# Nanobody mutations at a helical surface of a DUF982 protein

An isoleucine on a helix, surrounded by acidic and polar side chains, marked the centre of the binding site on the target, a DUF982 domain-containing protein from the Rhizobium/Agrobacterium group. All structures and binding effects described here were predicted by computation, and none was measured.

Target sequence: MESGTNGSNFNLIGWRSSNVTSSIKRVFRPLRFDREGNGCIFIGSVEDAIEFVADSWPVRAGEAYENALQACIDGINDRISPNAVRQILYSSATAAGLHVSE

Starting nanobody, numbered sequentially along the chain: EVQLVESGGGLVRAGGSLRLSCAASLRVIFRLPYRAGWFRQDPGKEREFVAAIDSSDGSTSYPDSVKGRFTISKDNARNAVYLQMNNLKPEDTAVYYCAVVLLIPGSGREYYYWGQGTQVTVSS

Computed backbone of the complex, before any changes:
């Protein structure tokens, strides 16, 4: 037992360094999202997808949200391909009741 | 790739204050579920934990060495995390690093990012 240490449960385990820089977006064939009130947006990259999921998802909870977010983050970290992100985003958006088309 | 960049370091007299900022190349990460922290390192020593914040409830954690003097905070509108350092002492001299771990509910997969560091020097 370390004496005098903070008793918080907030220990940061597994911190690692990452310095890789890329200017090239992780593109995929765009998905079209329609909104009530006559708007649409096109999402054609993993970078744009993560912004959309973070800022525009209808309910930021539940399986559809979690799957979409995980896919976007996995894609940013090059764990899955941009096309895989696209497919998961499409199915998750559909499950969440968003009006998405290919 | 996600990069974190610290700023706000510099030279300050003992008793003074500095505010460090941490920004990300992918700015949206500070609007996702995350834990962020500040660490510091003297040359030839191990990195020392300084402060942490959980994005979900805003809860914070500090070691006794800085408690009451340092405050970590987040600003979602500015996509940044801060470390306010007050009543600085010469022993606070170090390179300060921002670190972030993204926490995605239900998956368990965590992604860790570190900044390049910013020098803080406290003169007596």
């Amino acid at each position: 037992m370390e004496s005098g240490t903070n008793g918080s449960n907030f220990n940061l385990i597994g911190w690692r360094s990452s310095n890789v820089t890329s200017s090239i977006k992780r593109v995929f064939r765009p998905l079209r999202f329609d909104r009530e009130g006559n708007g649409c947006i096109f999402i054609g990259s993993v970078e744009d997808a993560i912004e959309f999921v973070a800022d525009s998802w209808p309910v930021r909870a539940g399986e559809a949200y979690e799957n979409a977010l995980q896919a976007c983050i996995d894609g940013i970290n090059d764990r899955i391909s941009p096309n895989a992100v696209r497919q998961i985003l499409y199915s998750s958006a559909t499950a969440a009741g968003l009006h998405v088309s290919e | 790739e996600v990069q974190l960049v610290e700023s706000g370091g510099g030279l300050v007299r003992a008793g003074g204050s500095l505010r460090l900022s941490c920004a990300a190349s992918l700015r949206v990460i500070f609007r996702l579920p995350y834990r962020a922290g500040w660490f510091r390192q003297d040359p030839g020593k191990e990195r020392e934990f300084v402060a942490a914040i959980d994005s979900s409830d805003g809860s914070t954690s500090y070691p006794d060495s800085v408690k009451g003097r340092f405050t970590i905070s987040k600003d979602n509108a500015r996509n940044a995390v801060y470390l306010q350092m007050n009543n600085l002492k010469p022993e606070d001299t170090a390179v300060y690093y921002c670190a972030v771990v993204l926490l995605i509910p239900g998956s368990g997969r965590e992604y860790y990012y570190w900044g390049q560091g910013t020098q803080v020097t406290v003169s007596s």

That isoleucine, target I73, lay against L102, I104 and Y111 of the binder's CDR3 loop. The CDR1 loop covered a neighbouring patch around target I50, E51 and D55. Each candidate was made from, and compared with, the best design so far, called the reference.

## V28→T, I104→M and G106→R

Binder V28 rested on target I50 and E51, I104 on target L69, Q70 and I73, and G106 grazed target E66. Binding was evaluated for these mutations, which were predicted to hurt it, and they were dropped. R106 formed a salt bridge with target E66, but T28 lost target I50 and M104 lost target L69. Threonine's hydroxyl may have suited the nonpolar contact poorly.

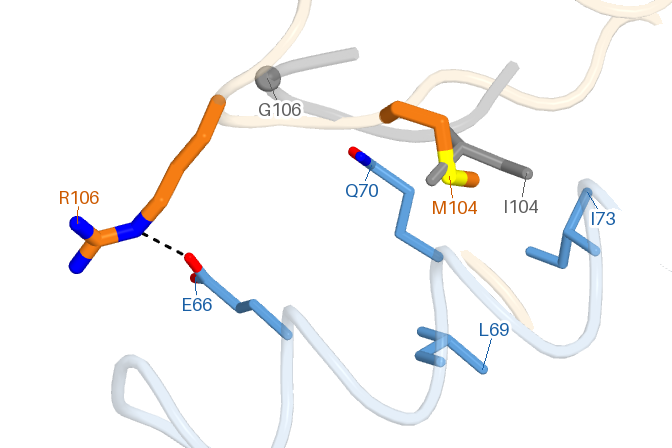
I104→M and G106→R, with old side chains gray, new ones orange, and target E66, L69, Q70 and I73 blue. Here and below, any dashes link polar atoms that lie close in one sampled model; some don't hold up in repeat predictions, and the text doesn't count them.

## L32→I, G37→V and G106→R

Binder L32 touched target I50, A54 and L69, G37 had no stable contact, and G106 skimmed target E66. The mutations appeared beneficial to predicted binding, and this candidate became the reference. In a shifted pose, I32 met target L69 and I73, and binder R47 hydrogen-bonded to the target F10 backbone. V37 found no steady partner. R106 paired with target E66 and hydrogen-bonded to target N67, a charge match that plausibly contributed, although no mutation was isolated.

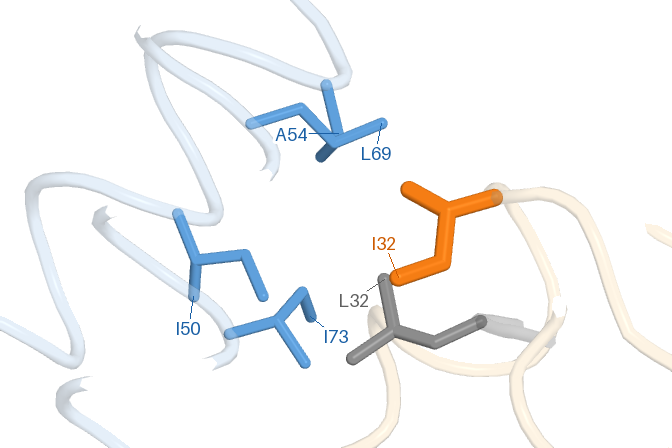
L32→I beside target I50, A54, L69 and I73.

## V28→H, R106→N and R109→D

Binder V28 contacted target I50 and E51, while R106 and R109 formed salt bridges with target E66 and D74, respectively. The modelled interaction lost much strength against the reference, and no reliable pose emerged. Removing both arginines and placing an acid near target D74 probably spoiled the charge match.

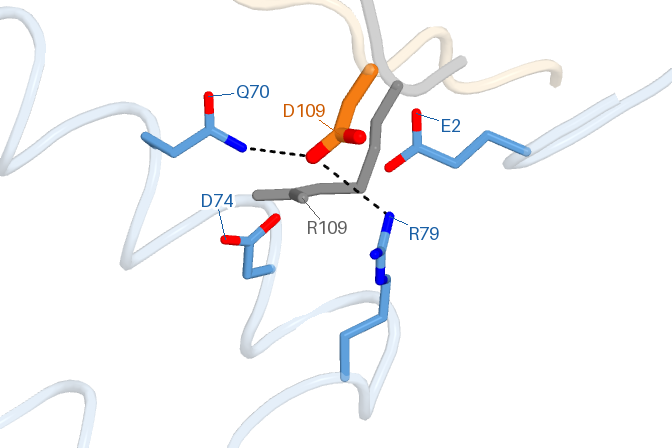
R109→D with target Q70, D74 and R79.

## I32→P and Y112→I

Binder I32 lay on target L69 and I73, whereas Y112 had no steady partner. Owing to these mutations, the predicted complex weakened greatly. The binder could not be placed with confidence, perhaps because proline distorted the CDR1 backbone.

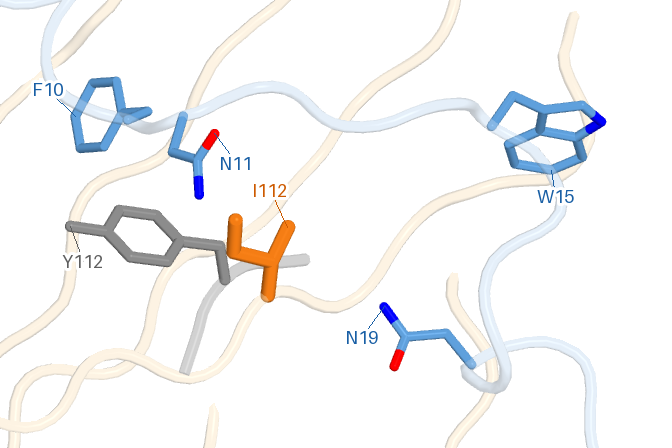
Y112→I with target F10, N11, W15 and N19.

## I32→F and R109→K

Binder I32 touched target L69 and I73, and R109 paired with target D74 beside the like-charged target R79. On evaluation, the mutations severely hurt predicted binding and left the pose uncertain. Lysine preserved the charge, so phenylalanine's bulk or the loss of arginine's geometry may have been responsible.

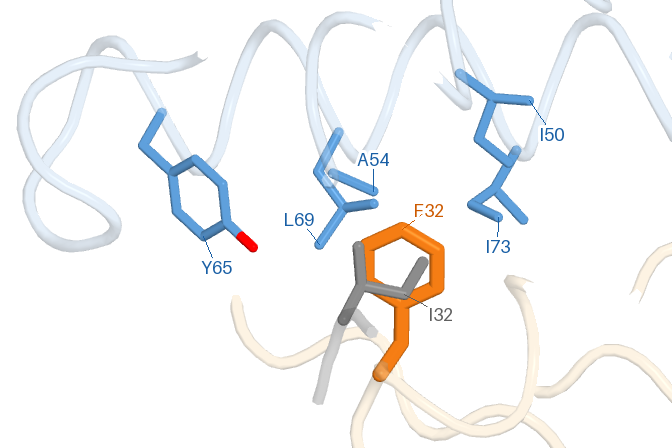
I32→F among target I50, A54, Y65, L69 and I73.

## I32→Q, R109→H and Y112→I

Binder I32 contacted target L69 and I73, R109 bridged to target D74, and Y112 lacked a stable contact. The set appeared highly detrimental to computed binding, with no dependable pose. Glutamine likely suited the hydrophobic patch poorly, and a mostly neutral histidine would struggle to replace the salt bridge.

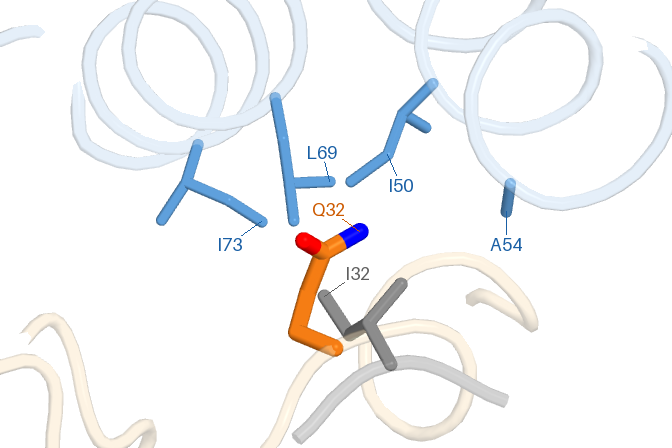
I32→Q, laid onto the earlier design's pose, with target I50, A54, L69 and I73.

## V28→T, V37→G and R106→G

Binder V28 touched target I50 and E51, V37 had no steady contact, and R106 engaged target E66 and N67. The predicted interaction fell far below the reference in strength, and its geometry was unresolved. Restoring both glycines removed a charged partner for target E66 and may have loosened the binder, with T28 possibly adding to the cost.

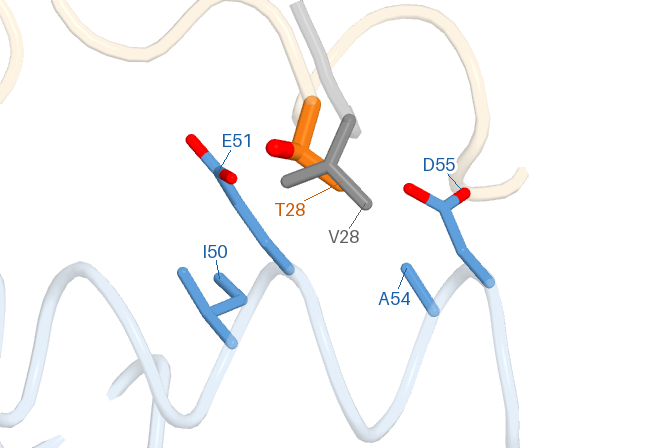
V28→T beside target I50, E51, A54 and D55.

## R31→Y, I104→V and S107→V

Binder R31 formed salt bridges with target E51 and D55, I104 touched target Q70 and I73, and S107 hydrogen-bonded to target Q70. With these mutations, the modelled complex weakened sharply. The pose moved, leaving Y31 against target E51 and A54, V104 against target I73 alone, and V107 without a stable partner. The new packing apparently could not repay the lost polar bonds.

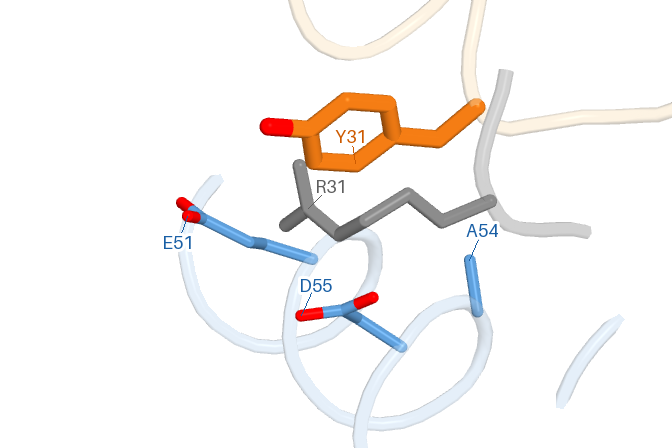
R31→Y with target E51, A54 and D55.

## V28→N, R31→H and Y112→F

Binder V28 lay against target I50 and E51, R31 paired with target E51 and D55, and Y112 made no lasting contact. Binding was computed for the combination, which hurt it badly. No trustworthy pose was found, possibly because CDR1 gave up a nonpolar side chain and a positive charge together.

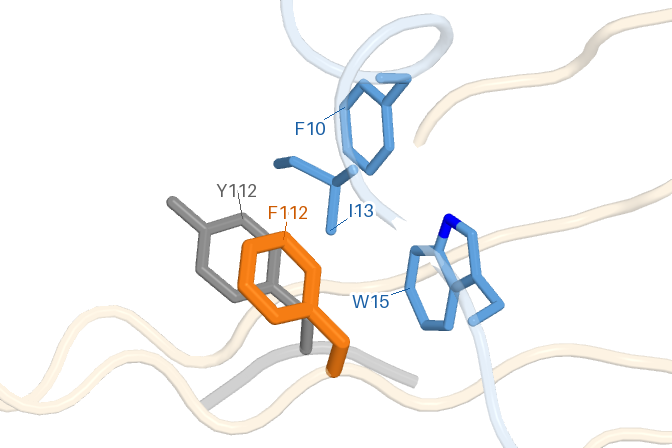
Y112→F with target F10, I13 and W15.

## R31→S, I32→P and R106→S

Binder R31 bridged to target E51 and D55, I32 covered target L69 and I73, and R106 engaged target E66 and N67. The mutations appeared very damaging to predicted binding, and the binder's position was uncertain. The short, neutral serines presumably could not hold the acids, and proline may have strained the loop.

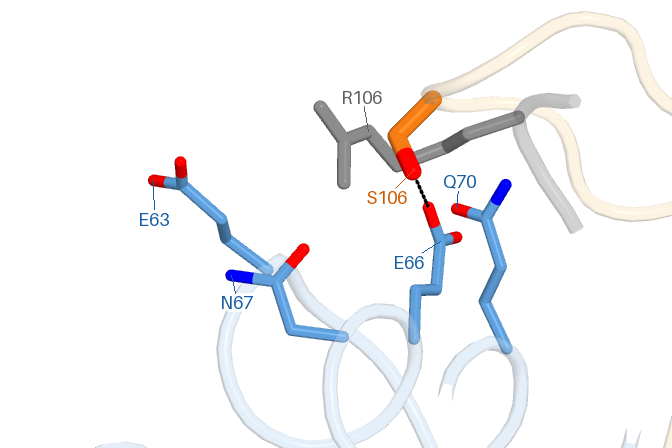
R106→S with target E63, E66, N67 and Q70.

## S107→I and Y111→H

Binder S107 hydrogen-bonded to target Q70, while Y111 lay across target I73, N77 and R79 and hydrogen-bonded to target D74. The computed interaction lost strength against the reference. I107 rested on target Q70, and H111 hydrogen-bonded to that glutamine while still touching target I73. The smaller ring no longer reached target D74, N77 or R79, which may explain part of the loss.

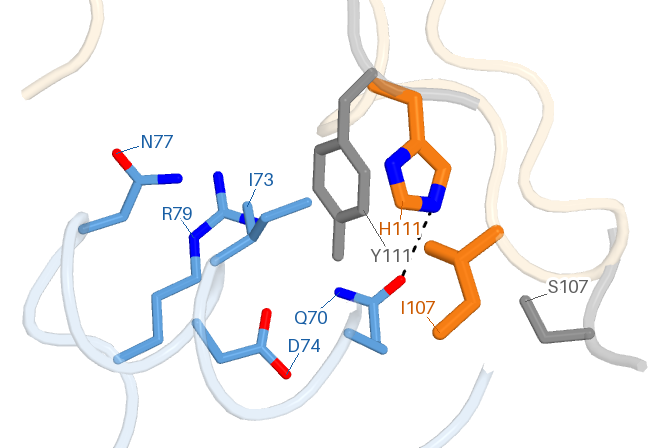
Y111→H and S107→I with target Q70, I73, D74, N77 and R79.

## V28→Y and S107→L

Binder V28 contacted target I50 and E51, and S107 hydrogen-bonded to target Q70. Owing to this pair, the predicted complex became much weaker and lacked a credible pose. Tyrosine may have crowded the valine's site, and leucine offered no side-chain hydrogen bond.

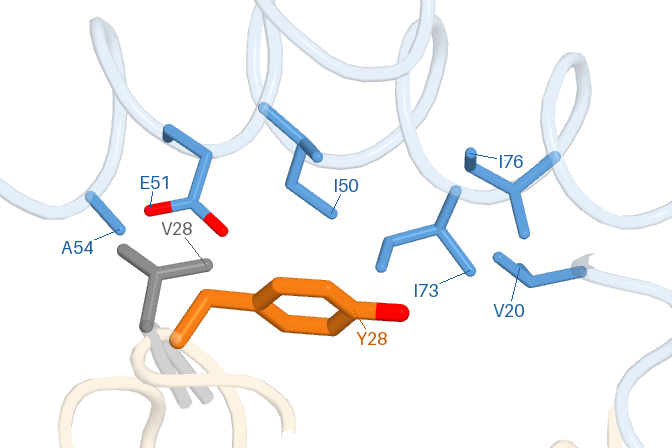
V28→Y with target I50, E51, A54 and I76.

## R31→F and S107→W

Binder R31 paired with target E51 and D55, and S107 bonded to target Q70. When evaluated, the mutations greatly hurt predicted binding. Contacts could not be assigned reliably, but bulky aromatics were probably poor substitutes at these polar sites.

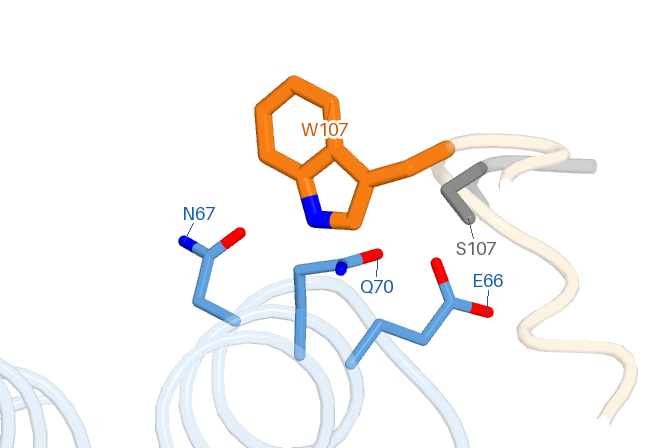
S107→W beside target E66, N67 and Q70.

## L102→I, S107→Q and Y113→L

Binder L102 touched target I73, while S107 and Y113 hydrogen-bonded to target Q70 and N77, respectively. The mutations appeared strongly detrimental to modelled binding. I102 kept its contact, but both hydrogen bonds disappeared, and binder I32 and I104 left target I73 as the pose shifted. Those bonds may have helped align the loops over the helix.

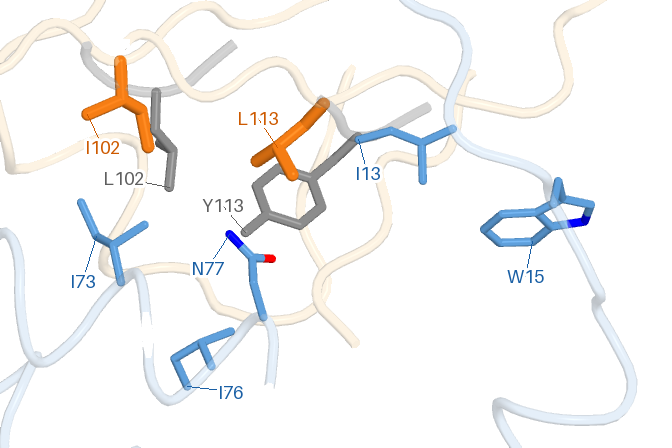
Y113→L and L102→I with target I13, W15, I73, I76 and N77.

## V28→T and R31→Y

Binder V28 sat on target I50 and E51, next to the salt bridges from R31 to target E51 and D55. The predicted interaction was far weaker than that of the reference, with no well-defined pose. Each mutation had appeared in an earlier unfavourable combination, suggesting a poor match to this mixed nonpolar and acidic patch, though neither was tested alone.

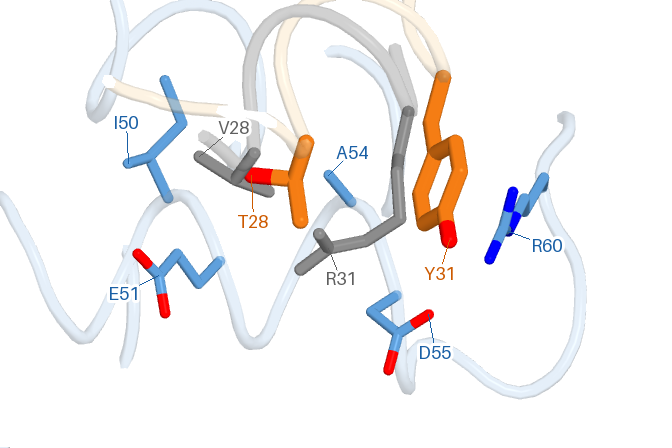
V28→T and R31→Y with target I50, E51, A54 and D55.

## Y111→K and Y113→F

Binder Y111 covered target I73, N77 and R79 and hydrogen-bonded to target D74, while Y113 bonded to target N77. With both replaced, the computed complex weakened greatly, and its arrangement was uncertain. Losing one aromatic ring and both hydroxyls likely undermined this edge of the interface.

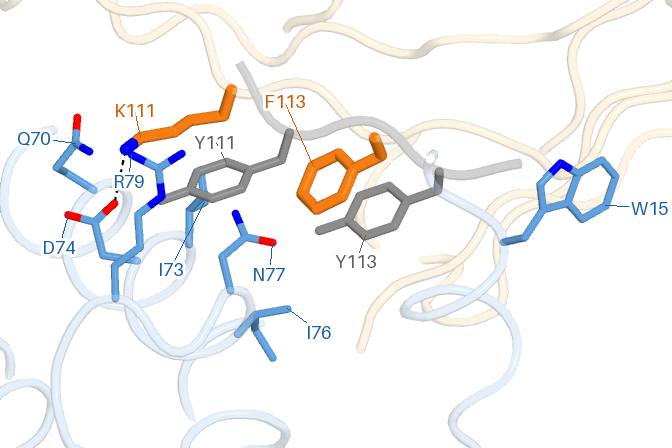
Y111→K and Y113→F with target I73, D74, N77 and R79.

## L26→Y and R31→Q

Binder L26 touched target I50 and I76, and R31 bridged to target E51 and D55. Binding was evaluated for the pair, which was predicted neither to help nor to hurt, so the reference stayed. In a shifted pose, Y26 met target I50 and E51, and Q31 hydrogen-bonded to target Y65. Binder R27 took up a salt bridge with target D55, possibly compensating for the missing arginine.

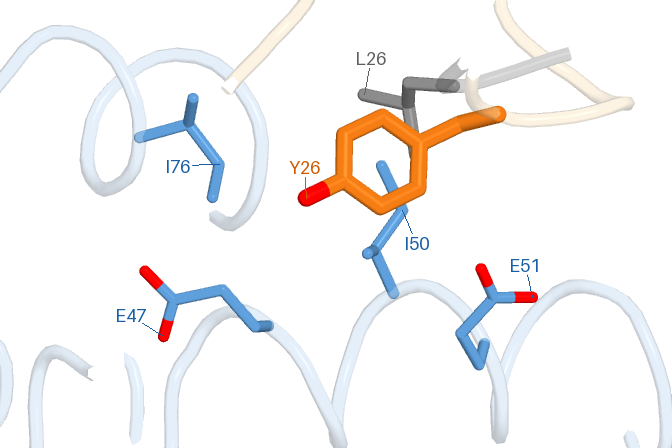
L26→Y, with the old binder laid onto the new pose, beside target E47, I50, E51 and I76.

## I104→M and Y112→W

Binder I104 lay against target Q70 and I73, and Y112 had no steady contact. The mutations appeared highly beneficial to predicted binding, and this candidate became the reference. M104 touched the same residues and W112 found no stable partner, so their own contacts did not explain the gain. The pose shifted, however: binder R106 added a salt bridge with target E63, and binder R106 and S107 made backbone hydrogen bonds to target Q70, while contacts with target F10 were lost. Either mutation, or both, may have let CDR3 settle more closely on the helix.

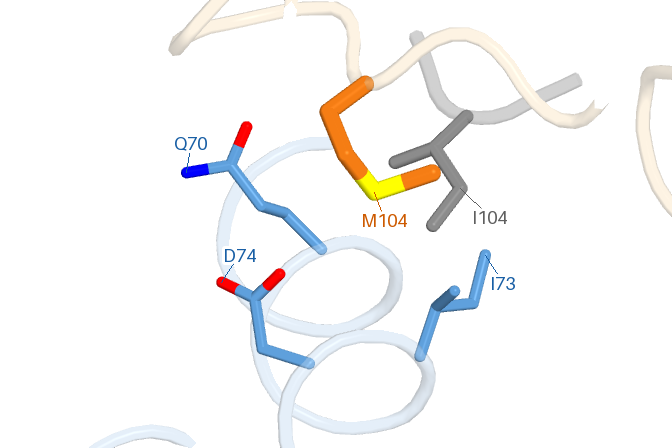
I104→M beside target Q70, I73 and D74.

## I32→L and Y111→A

Binder I32 contacted target A54, L69 and I73, while Y111 covered target I73, D74 and N77 and hydrogen-bonded to the aspartate. The modelled interaction lost much strength against the reference, which was retained. The pose moved, A111 had no stable contact, and neither L32 nor M104 reached target I73. Uncovering that central isoleucine was a likely cause.

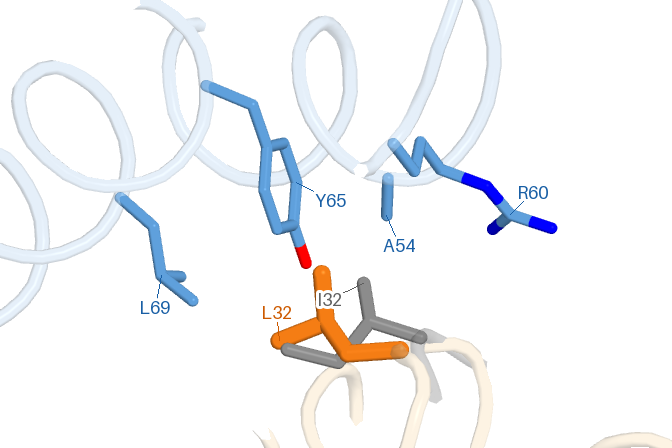
I32→L, with the old binder laid onto the new pose, beside target A54, R60, Y65 and L69.

## The final design and the target's preferences

The best design came from the I104→M and Y112→W candidate and also carried L32→I, G37→V and G106→R. Its interface was modelled with confidence, and its predicted binding was far better than that of the starting nanobody.

Final sequence: EVQLVESGGGLVRAGGSLRLSCAASLRVIFRIPYRAVWFRQDPGKEREFVAAIDSSDGSTSYPDSVKGRFTISKDNARNAVYLQMNNLKPEDTAVYYCAVVLLMPRSGREYWYWGQGTQVTVSS

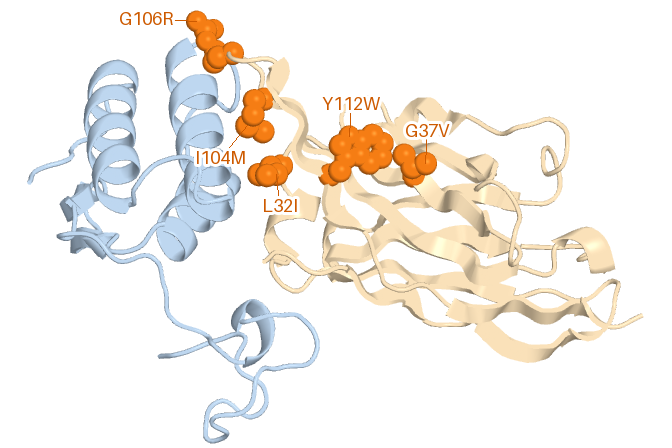
The final complex, with the target pale blue, the binder pale orange and side chains that differ from the start as orange spheres.

The predictions favoured a hydrophobic cover over target I73, built from aliphatic side chains at binder positions 32 and 102, methionine at 104 and tyrosine at 111. Small, nonpolar V28 extended it to target I50. Around this centre, they favoured arginines facing acids: binder R106 at target E63 and E66, R109 at target D74, and R31 at target E51 and D55, although R31 was replaceable when binder R27 reached that patch. Binder S107 and Y113 supplied hydrogen bonds to target Q70 and N77. Binder V37 and W112 accompanied gains without steady contacts, so their roles remained unresolved.

Because mutations were always combined, the cautions apply to combinations. The predictions disfavoured those that put polar or bulky residues at binder positions 28 or 32, proline at 32 or larger side chains at 107, and those that removed the arginines at 106 and 109 or the tyrosines at 111 and 113.